Q: The target is a HIT domain-containing protein.

Its sequence: MSLFTKIIRKEIPSCKVGAGELWYAFLDINPRRAGHTLVVPVEEKQRLAELSAESRAALMEGVADAQRRLGKVFDTQDFTVVLHDGPLAGQEVPHVHIHVMPRTSGDGGRCAGMAAFPDAPPIGSVEPDFAALGALSEKLQAA

The starting minibinder: GLLTFTDEEIAMVEASDNEAIRELLEEYLELKRRIDNGDYGESTVDMFVMFHNLLMFFLYEQKKAADAASQ

What is the site like?

A: It combines a largely nonpolar patch (target Leu3, Pro13, Ile29, Phe130), a loop from Ile123 to Pro128, and charged Lys6, Glu11 and Glu92. The binder's third helix makes most of the contact. All structures and outcomes here are computed predictions, with nothing measured in a lab. Each design mutates the running best and replaces it only by ranking higher.

Q: What happens with p.Ala20Val, p.Met47Leu and p.Phe57Trp?

A: Ala20 touches target Glu11, Met47 target Glu92, and Phe57 target Pro13, Ser14, Cys15, Ile29 and Phe130. The design ranks far lower, with no reliable placement. Tryptophan may be too bulky, but its effect is not isolated.

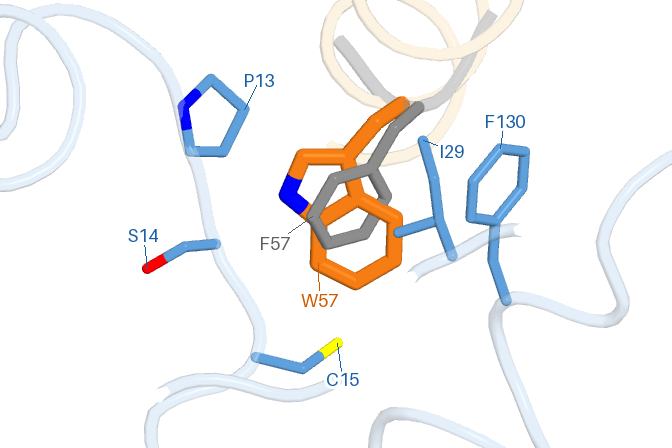
p.Phe57Trp (old side chain gray, new orange) among target Pro13, Ile29 and Phe130 (blue). Here and below, any dashes link polar atoms that lie close in one sampled model; the text goes by what most predictions agree on, which may be fewer bonds.

Q: And p.Asp46Glu with p.Phe58Asp?

A: Asp46 lies against target Glu92, and Phe58 grazes target Pro13. This ranks lower. Contacts are similar, so charge repulsion probably persists while a nonpolar ring is lost.

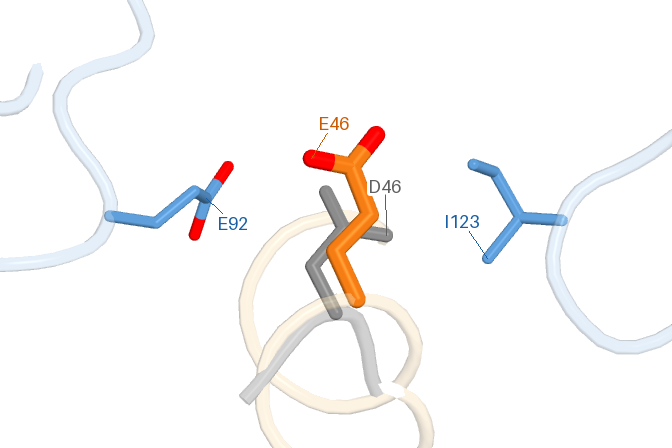
p.Asp46Glu beside target Glu92 and Ile123.

Q: What about p.Ala20Arg, p.Ile21Met and p.Val49His?

A: Ala20 meets target Glu11, Ile21 skims target residues 11–13, and Val49 rests on target Ile123 and Gly124. It ranks far lower. Arg20 forms a salt bridge with target Glu11, Met21 reaches target Ile12, and His49 keeps valine's partners, while binder Leu2 leaves target Ser125. These contacts hardly explain the drop.

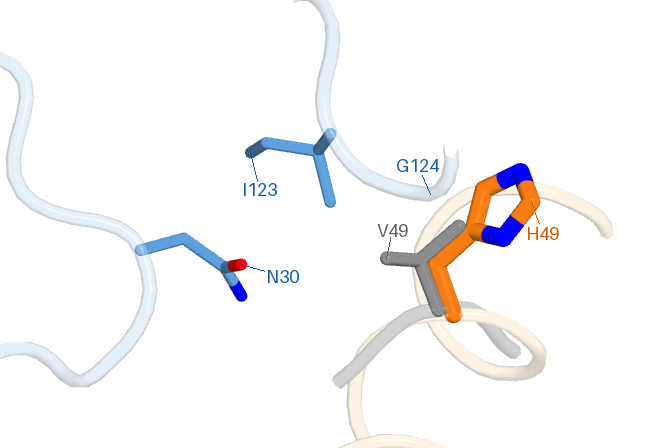
p.Val49His near target Asn30, Ile123 and Gly124.

Q: How do p.Leu2Ile and p.Asn53Tyr fare?

A: Leu2 touches target Ser125 and Val126; Asn53 touches target Ile29 and Pro128 and hydrogen-bonds to Asn30. The ranking barely moves. Tyr53 adds target Glu127 and a bond to the Val126 backbone, perhaps offsetting Ile2's lost contact.

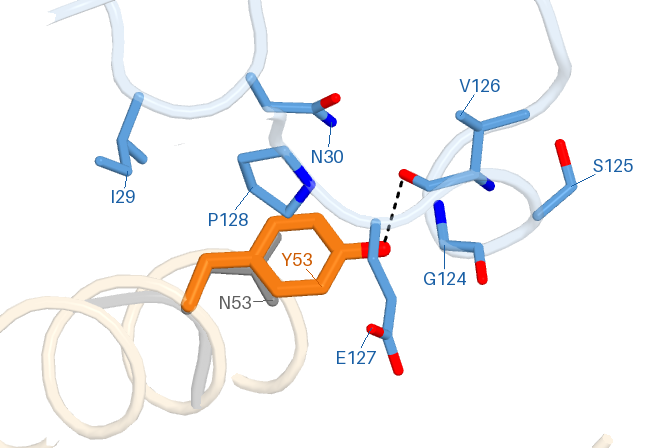
p.Asn53Tyr among target Ile29, Asn30 and residues 124–128.

Q: And p.Leu24Asn, p.Glu27Ala and p.Leu54Phe?

A: Leu24 brushes target Leu3 and Ile12, Glu27 brushes target Lys6, and Leu54 rests on target Leu3. The design ranks far lower and has no dependable pose. Disturbed nonpolar packing is one possibility.

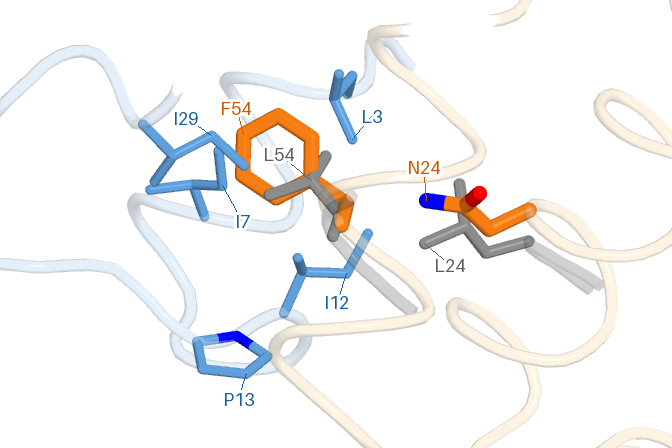
p.Leu54Phe and p.Leu24Asn near target Leu3, Ile7 and Ile12.

Q: What of p.Glu23Ala with p.Val49Glu?

A: Glu23 forms a salt bridge with target Lys6, and Val49 meets target Ile123 and Gly124. This pair ranks lower. Those contacts vanish, with Glu49 only grazing target Asn30; either loss could matter.

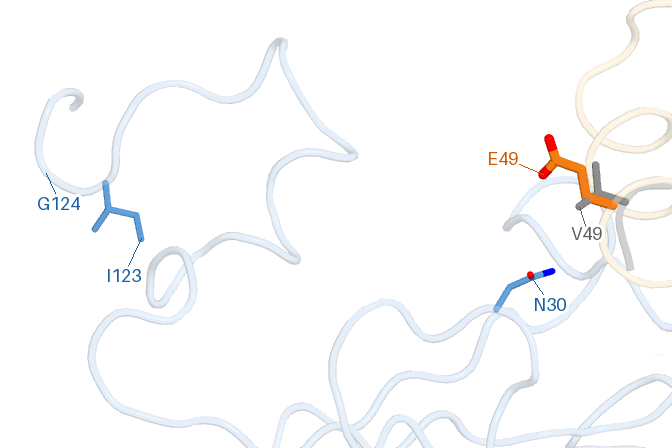
p.Val49Glu near target Asn30, Ile123 and Gly124.

Q: How about p.Ala20Leu, p.Ile21Val and p.Phe58Tyr?

A: Ala20 contacts target Glu11, Ile21 skims target residues 11–13, and Phe58 grazes target Pro13. It ranks far lower. Without a trustworthy pose, crowding at position 20 is only a guess.

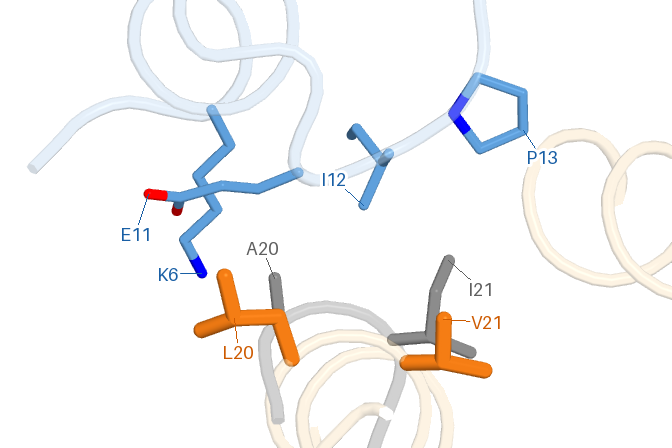
p.Ala20Leu and p.Ile21Val facing target Lys6 and residues 11–13.

Q: And p.Leu2Ile, p.Met47His and p.Asn53Phe?

A: Leu2 meets target Ser125 and Val126, Met47 target Glu92, and Asn53 target Ile29, Asn30 and Pro128. The design ranks about level. His47 hydrogen-bonds to the target's Glu92 backbone and Phe53 adds target Gly124 and Glu127, but Ile2 disengages. Gains and losses may cancel.

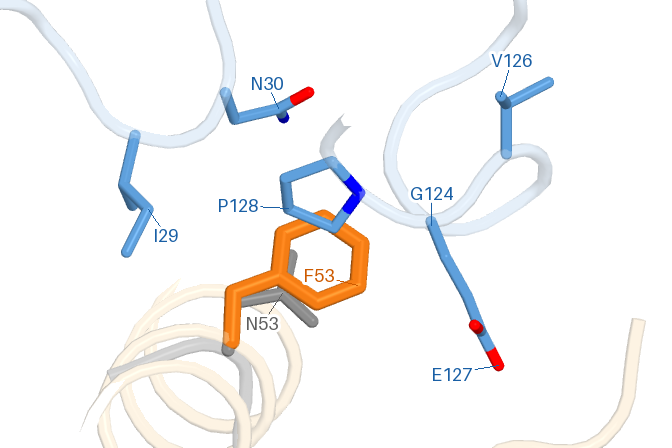
p.Asn53Phe among target Ile29, Asn30, Glu127 and Pro128.

Q: What do p.Asn18Ser, p.Glu27Tyr and p.Phe57Asp do?

A: Asn18 hydrogen-bonds to the target's Glu11 backbone, Glu27 brushes target Lys6, and Phe57 covers the nonpolar patch. Together the mutations rank far lower, leaving placement uncertain. Burying aspartate's charge is a plausible cause.

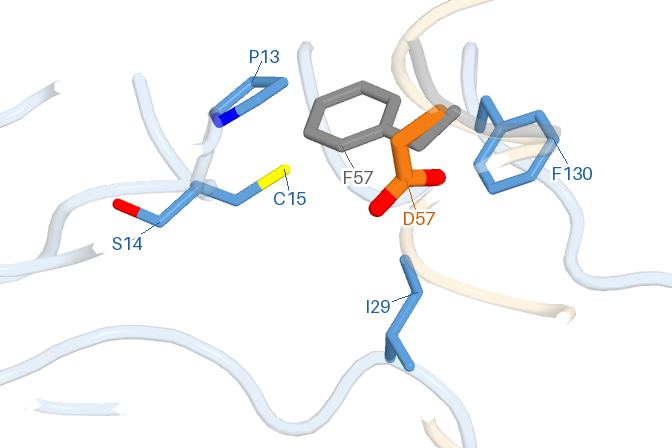
p.Phe57Asp, laid onto the earlier pose, among target Pro13, Ile29 and Phe130.

Q: And p.Glu27Asp, p.Phe51Tyr and p.Phe58Leu?

A: The originals lightly touch target Lys6, Leu3 and Pro13, respectively. This ranks lower. Tyr51 and Leu58 remain peripheral, Asp27 loses contact, and binder Phe57 leaves target Ile29, suggesting poorer seating.

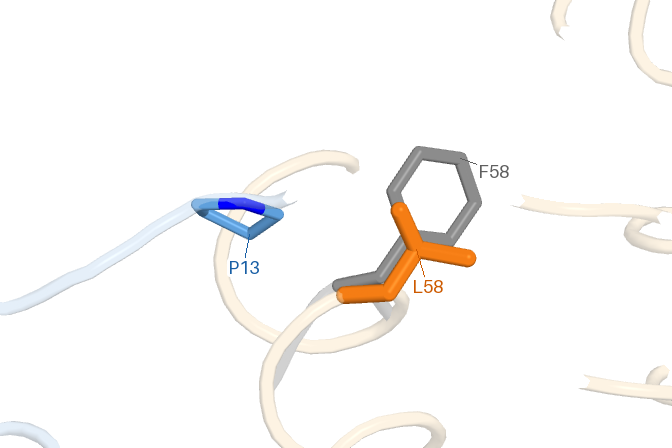
p.Phe58Leu beside target Pro13.

Q: What about p.Leu54Phe with p.Phe58Leu?

A: Leu54 sits on target Leu3, and Phe58 grazes target Pro13. The pair ranks far lower. Phe54 adds target Ile7, Ile12 and Ile29, but binder Met47 loses target Glu92. The larger ring may displace the helix, although Leu58 could also contribute.

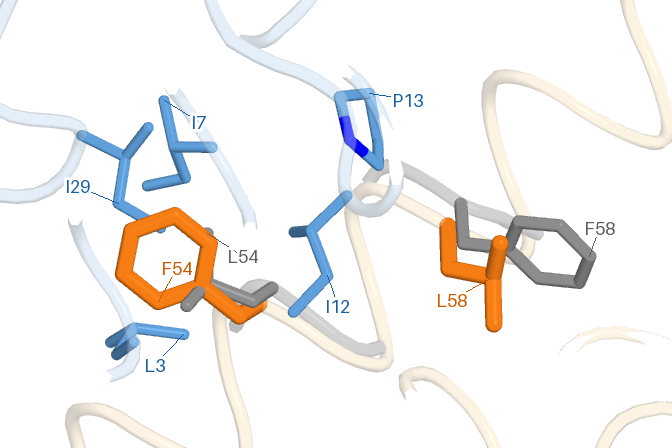
p.Leu54Phe and p.Phe58Leu against target Leu3, Ile12, Pro13 and Ile29.

Q: How do p.His52Arg and p.Glu61Gln fare?

A: Neither original residue contacts the target consistently. The design ranks higher, so both mutations enter the running best. Arg52 hydrogen-bonds to the backbone of target Gly124 and Val126, and binder Leu3 gains a backbone-to-backbone bond with Gly124, though binder Asn53 loses its bond to target Asn30. Arginine's reach probably helps secure the loop, but Gln61, still without steady contact, may contribute by removing a charge.

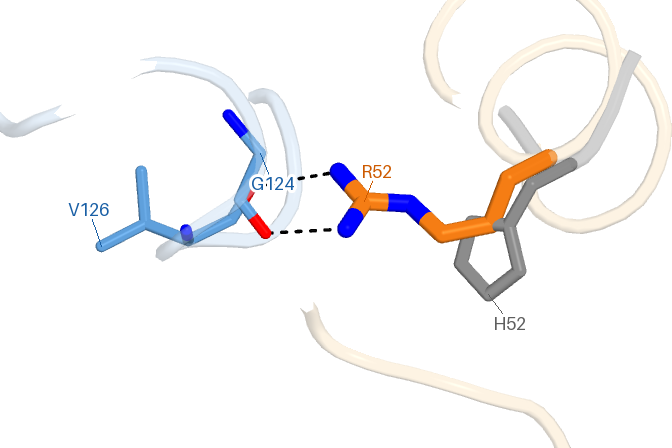
p.His52Arg beside target Gly124 and Val126.

Q: And p.Leu2Met with p.Ala20Gly?

A: Leu2 now touches target Gly124, and Ala20 target Glu11 and Ile12. This ranks far lower. Met2 disengages, Gly20 scarcely reaches its neighbors, and binder Leu3 loses its loop contacts. New contacts elsewhere, including a salt bridge from binder Glu27 to target Lys6, suggest a shift away from the loop.

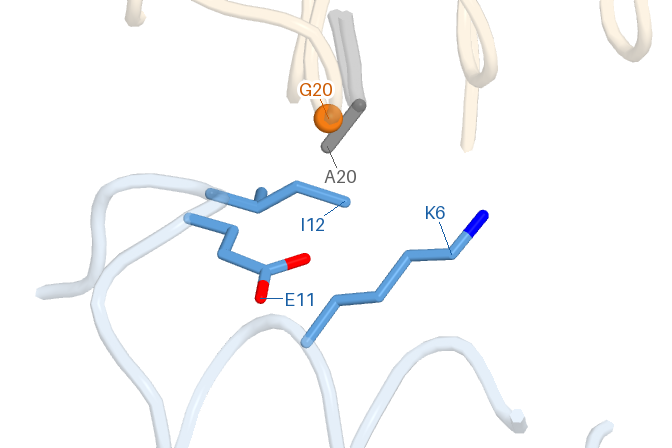
p.Ala20Gly near target Lys6, Glu11 and Ile12.

Q: What of p.Ala20Lys, p.Met47Asn and p.Phe51Ile?

A: Ala20 meets target Glu11 and Ile12, Met47 grazes target Glu92, and Phe51 rests on target Leu3. It ranks lower. Lys20 touches target Lys6 and Glu11, and Asn47 hydrogen-bonds to target Glu92, but Ile51 loses contact. Lost packing may outweigh the polar gains.

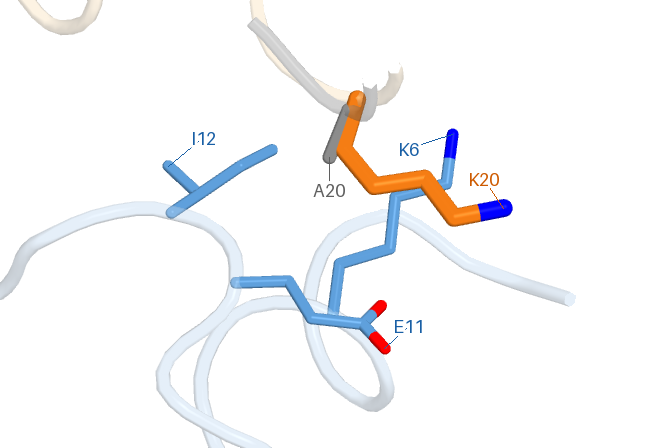
p.Ala20Lys near target Lys6, Glu11 and Ile12.

Q: And p.Asp46Asn, p.Val49Thr and p.Met56Ala?

A: Asp46 faces target Glu92, Val49 target Asn30, Ile123 and Gly124, and Met56 target Glu127 and Phe130. This design ranks higher and becomes the running best. Asn46 hydrogen-bonds to target Glu92, Thr49 keeps target Ile123 and Gly124, and Ala56 keeps target Phe130. Binder Arg52 trades its backbone bonds for a salt bridge with target Glu127. Relieved repulsion and room for arginine are plausible reasons, neither isolated.

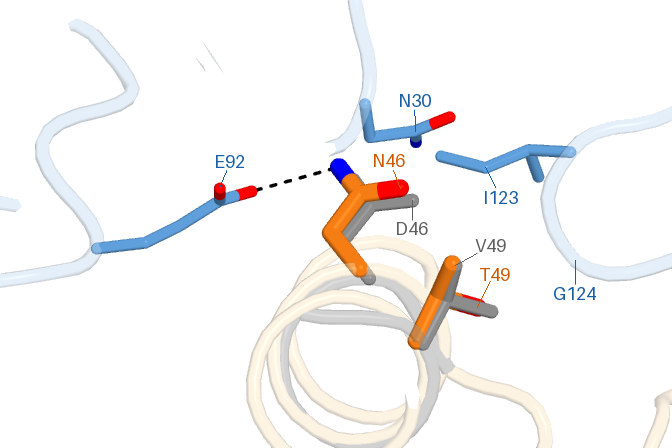
p.Val49Thr and p.Asp46Asn near target Glu92, Ile123 and Gly124.

Q: How about p.Leu3Ala with p.Thr49Val?

A: Binder Leu3 bonds to target Gly124 and lies along residues 125–127; Thr49 touches target Ile123 and Gly124. The ranking is essentially unchanged. Ala3 keeps only the backbone bond, and Val49 adds target Asn30, suggesting that neither replaced side chain is essential.

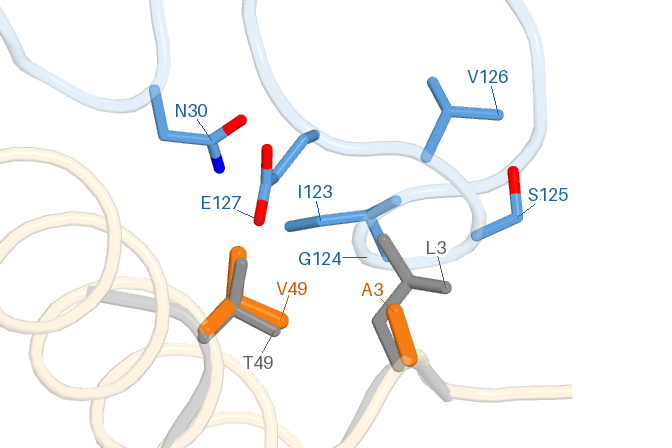
p.Thr49Val and p.Leu3Ala along target Asn30 and residues 123–127.

Q: And p.Leu24Tyr with p.Asn53Thr?

A: Leu24 brushes target Leu3 and Ile12, while Asn53 meets target Ile29 and Pro128. The result ranks lower. Tyr24 hydrogen-bonds to target Lys6 and the target's Leu3 backbone, and Thr53 adds target Phe130. However, binder Met50 and Phe51 lose target Leu3, so tyrosine may displace useful packing.

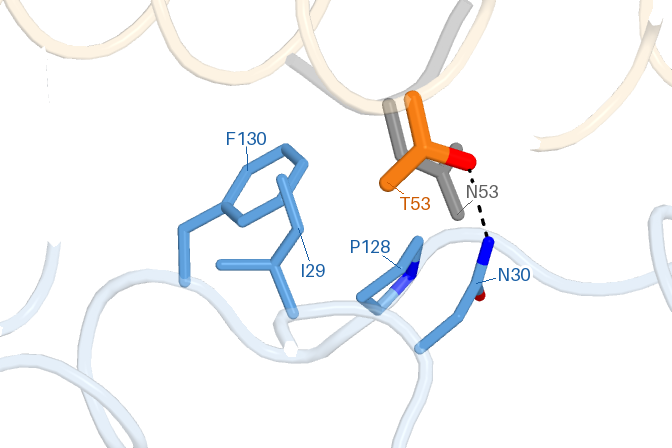
p.Asn53Thr among target Ile29, Pro128 and Phe130.

Q: What do p.Phe58Tyr, p.Tyr60Phe and p.Gln61Glu do?

A: Phe58 rests on target Pro13, which Gln61 grazes, and Tyr60 on target Phe130. The design ranks about the same. Both rings keep their partners, Phe60 adds target Ala131, and Glu61 has no stable contact. The rings seem to matter more than their hydroxyls.

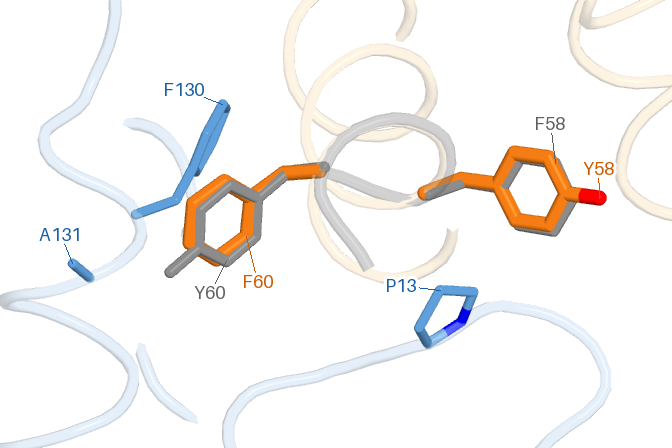
p.Tyr60Phe and p.Phe58Tyr beside target Pro13, Phe130 and Ala131.

Q: And p.Glu42Lys with p.Asn46Ile?

A: Glu42 skims target Glu92, to which Asn46 hydrogen-bonds. The ranking holds roughly steady. Lys42 lacks lasting contact, Ile46 touches target Glu92 and Ile123, and binder Ser43 bonds to Glu92. Avoiding negative charge here may matter more than having asparagine.

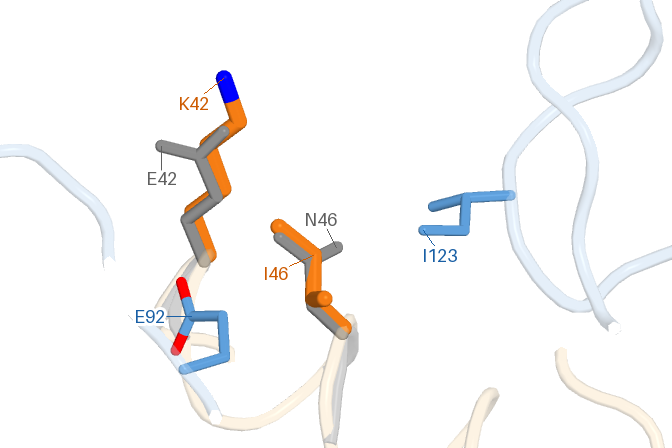
p.Asn46Ile and p.Glu42Lys near target Glu92 and Ile123.

Q: Which design is best overall?

A: The one carrying p.Asp46Asn, p.Val49Thr, p.His52Arg, p.Met56Ala and p.Glu61Gln. It ranks far higher than the start, with a confidently predicted interface.

Its sequence: GLLTFTDEEIAMVEASDNEAIRELLEEYLELKRRIDNGDYGESTVNMFTMFRNLLAFFLYQQKKAADAASQ

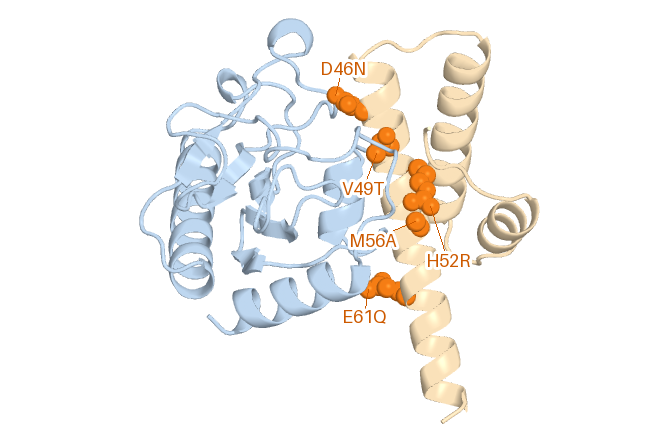
The final complex, with the target pale blue, the binder pale orange and mutated side chains as orange spheres.

Q: What does this target want from a binder?

A: The predictions favor a nonpolar helix face: Phe57 among target Pro13, Ile29 and Phe130, flanked by rings at binder positions 58 and 60, with Met50, Phe51 and Leu54 on target Leu3. Around it, they favor an uncharged residue 46 beside target Glu92, Arg52 toward target Glu127 with small Ala56 nearby, and valine or threonine at 49. The best design also keeps binder Glu23 paired with target Lys6, and binder residue 3's backbone bonded to target Gly124.

Designs rank lower when they replace binder Ala20 or Phe57, put phenylalanine at 54, remove the ring at 58, or put histidine or glutamate at 49, sometimes despite added contacts. Because every design combines mutations, these single-position preferences remain inferences.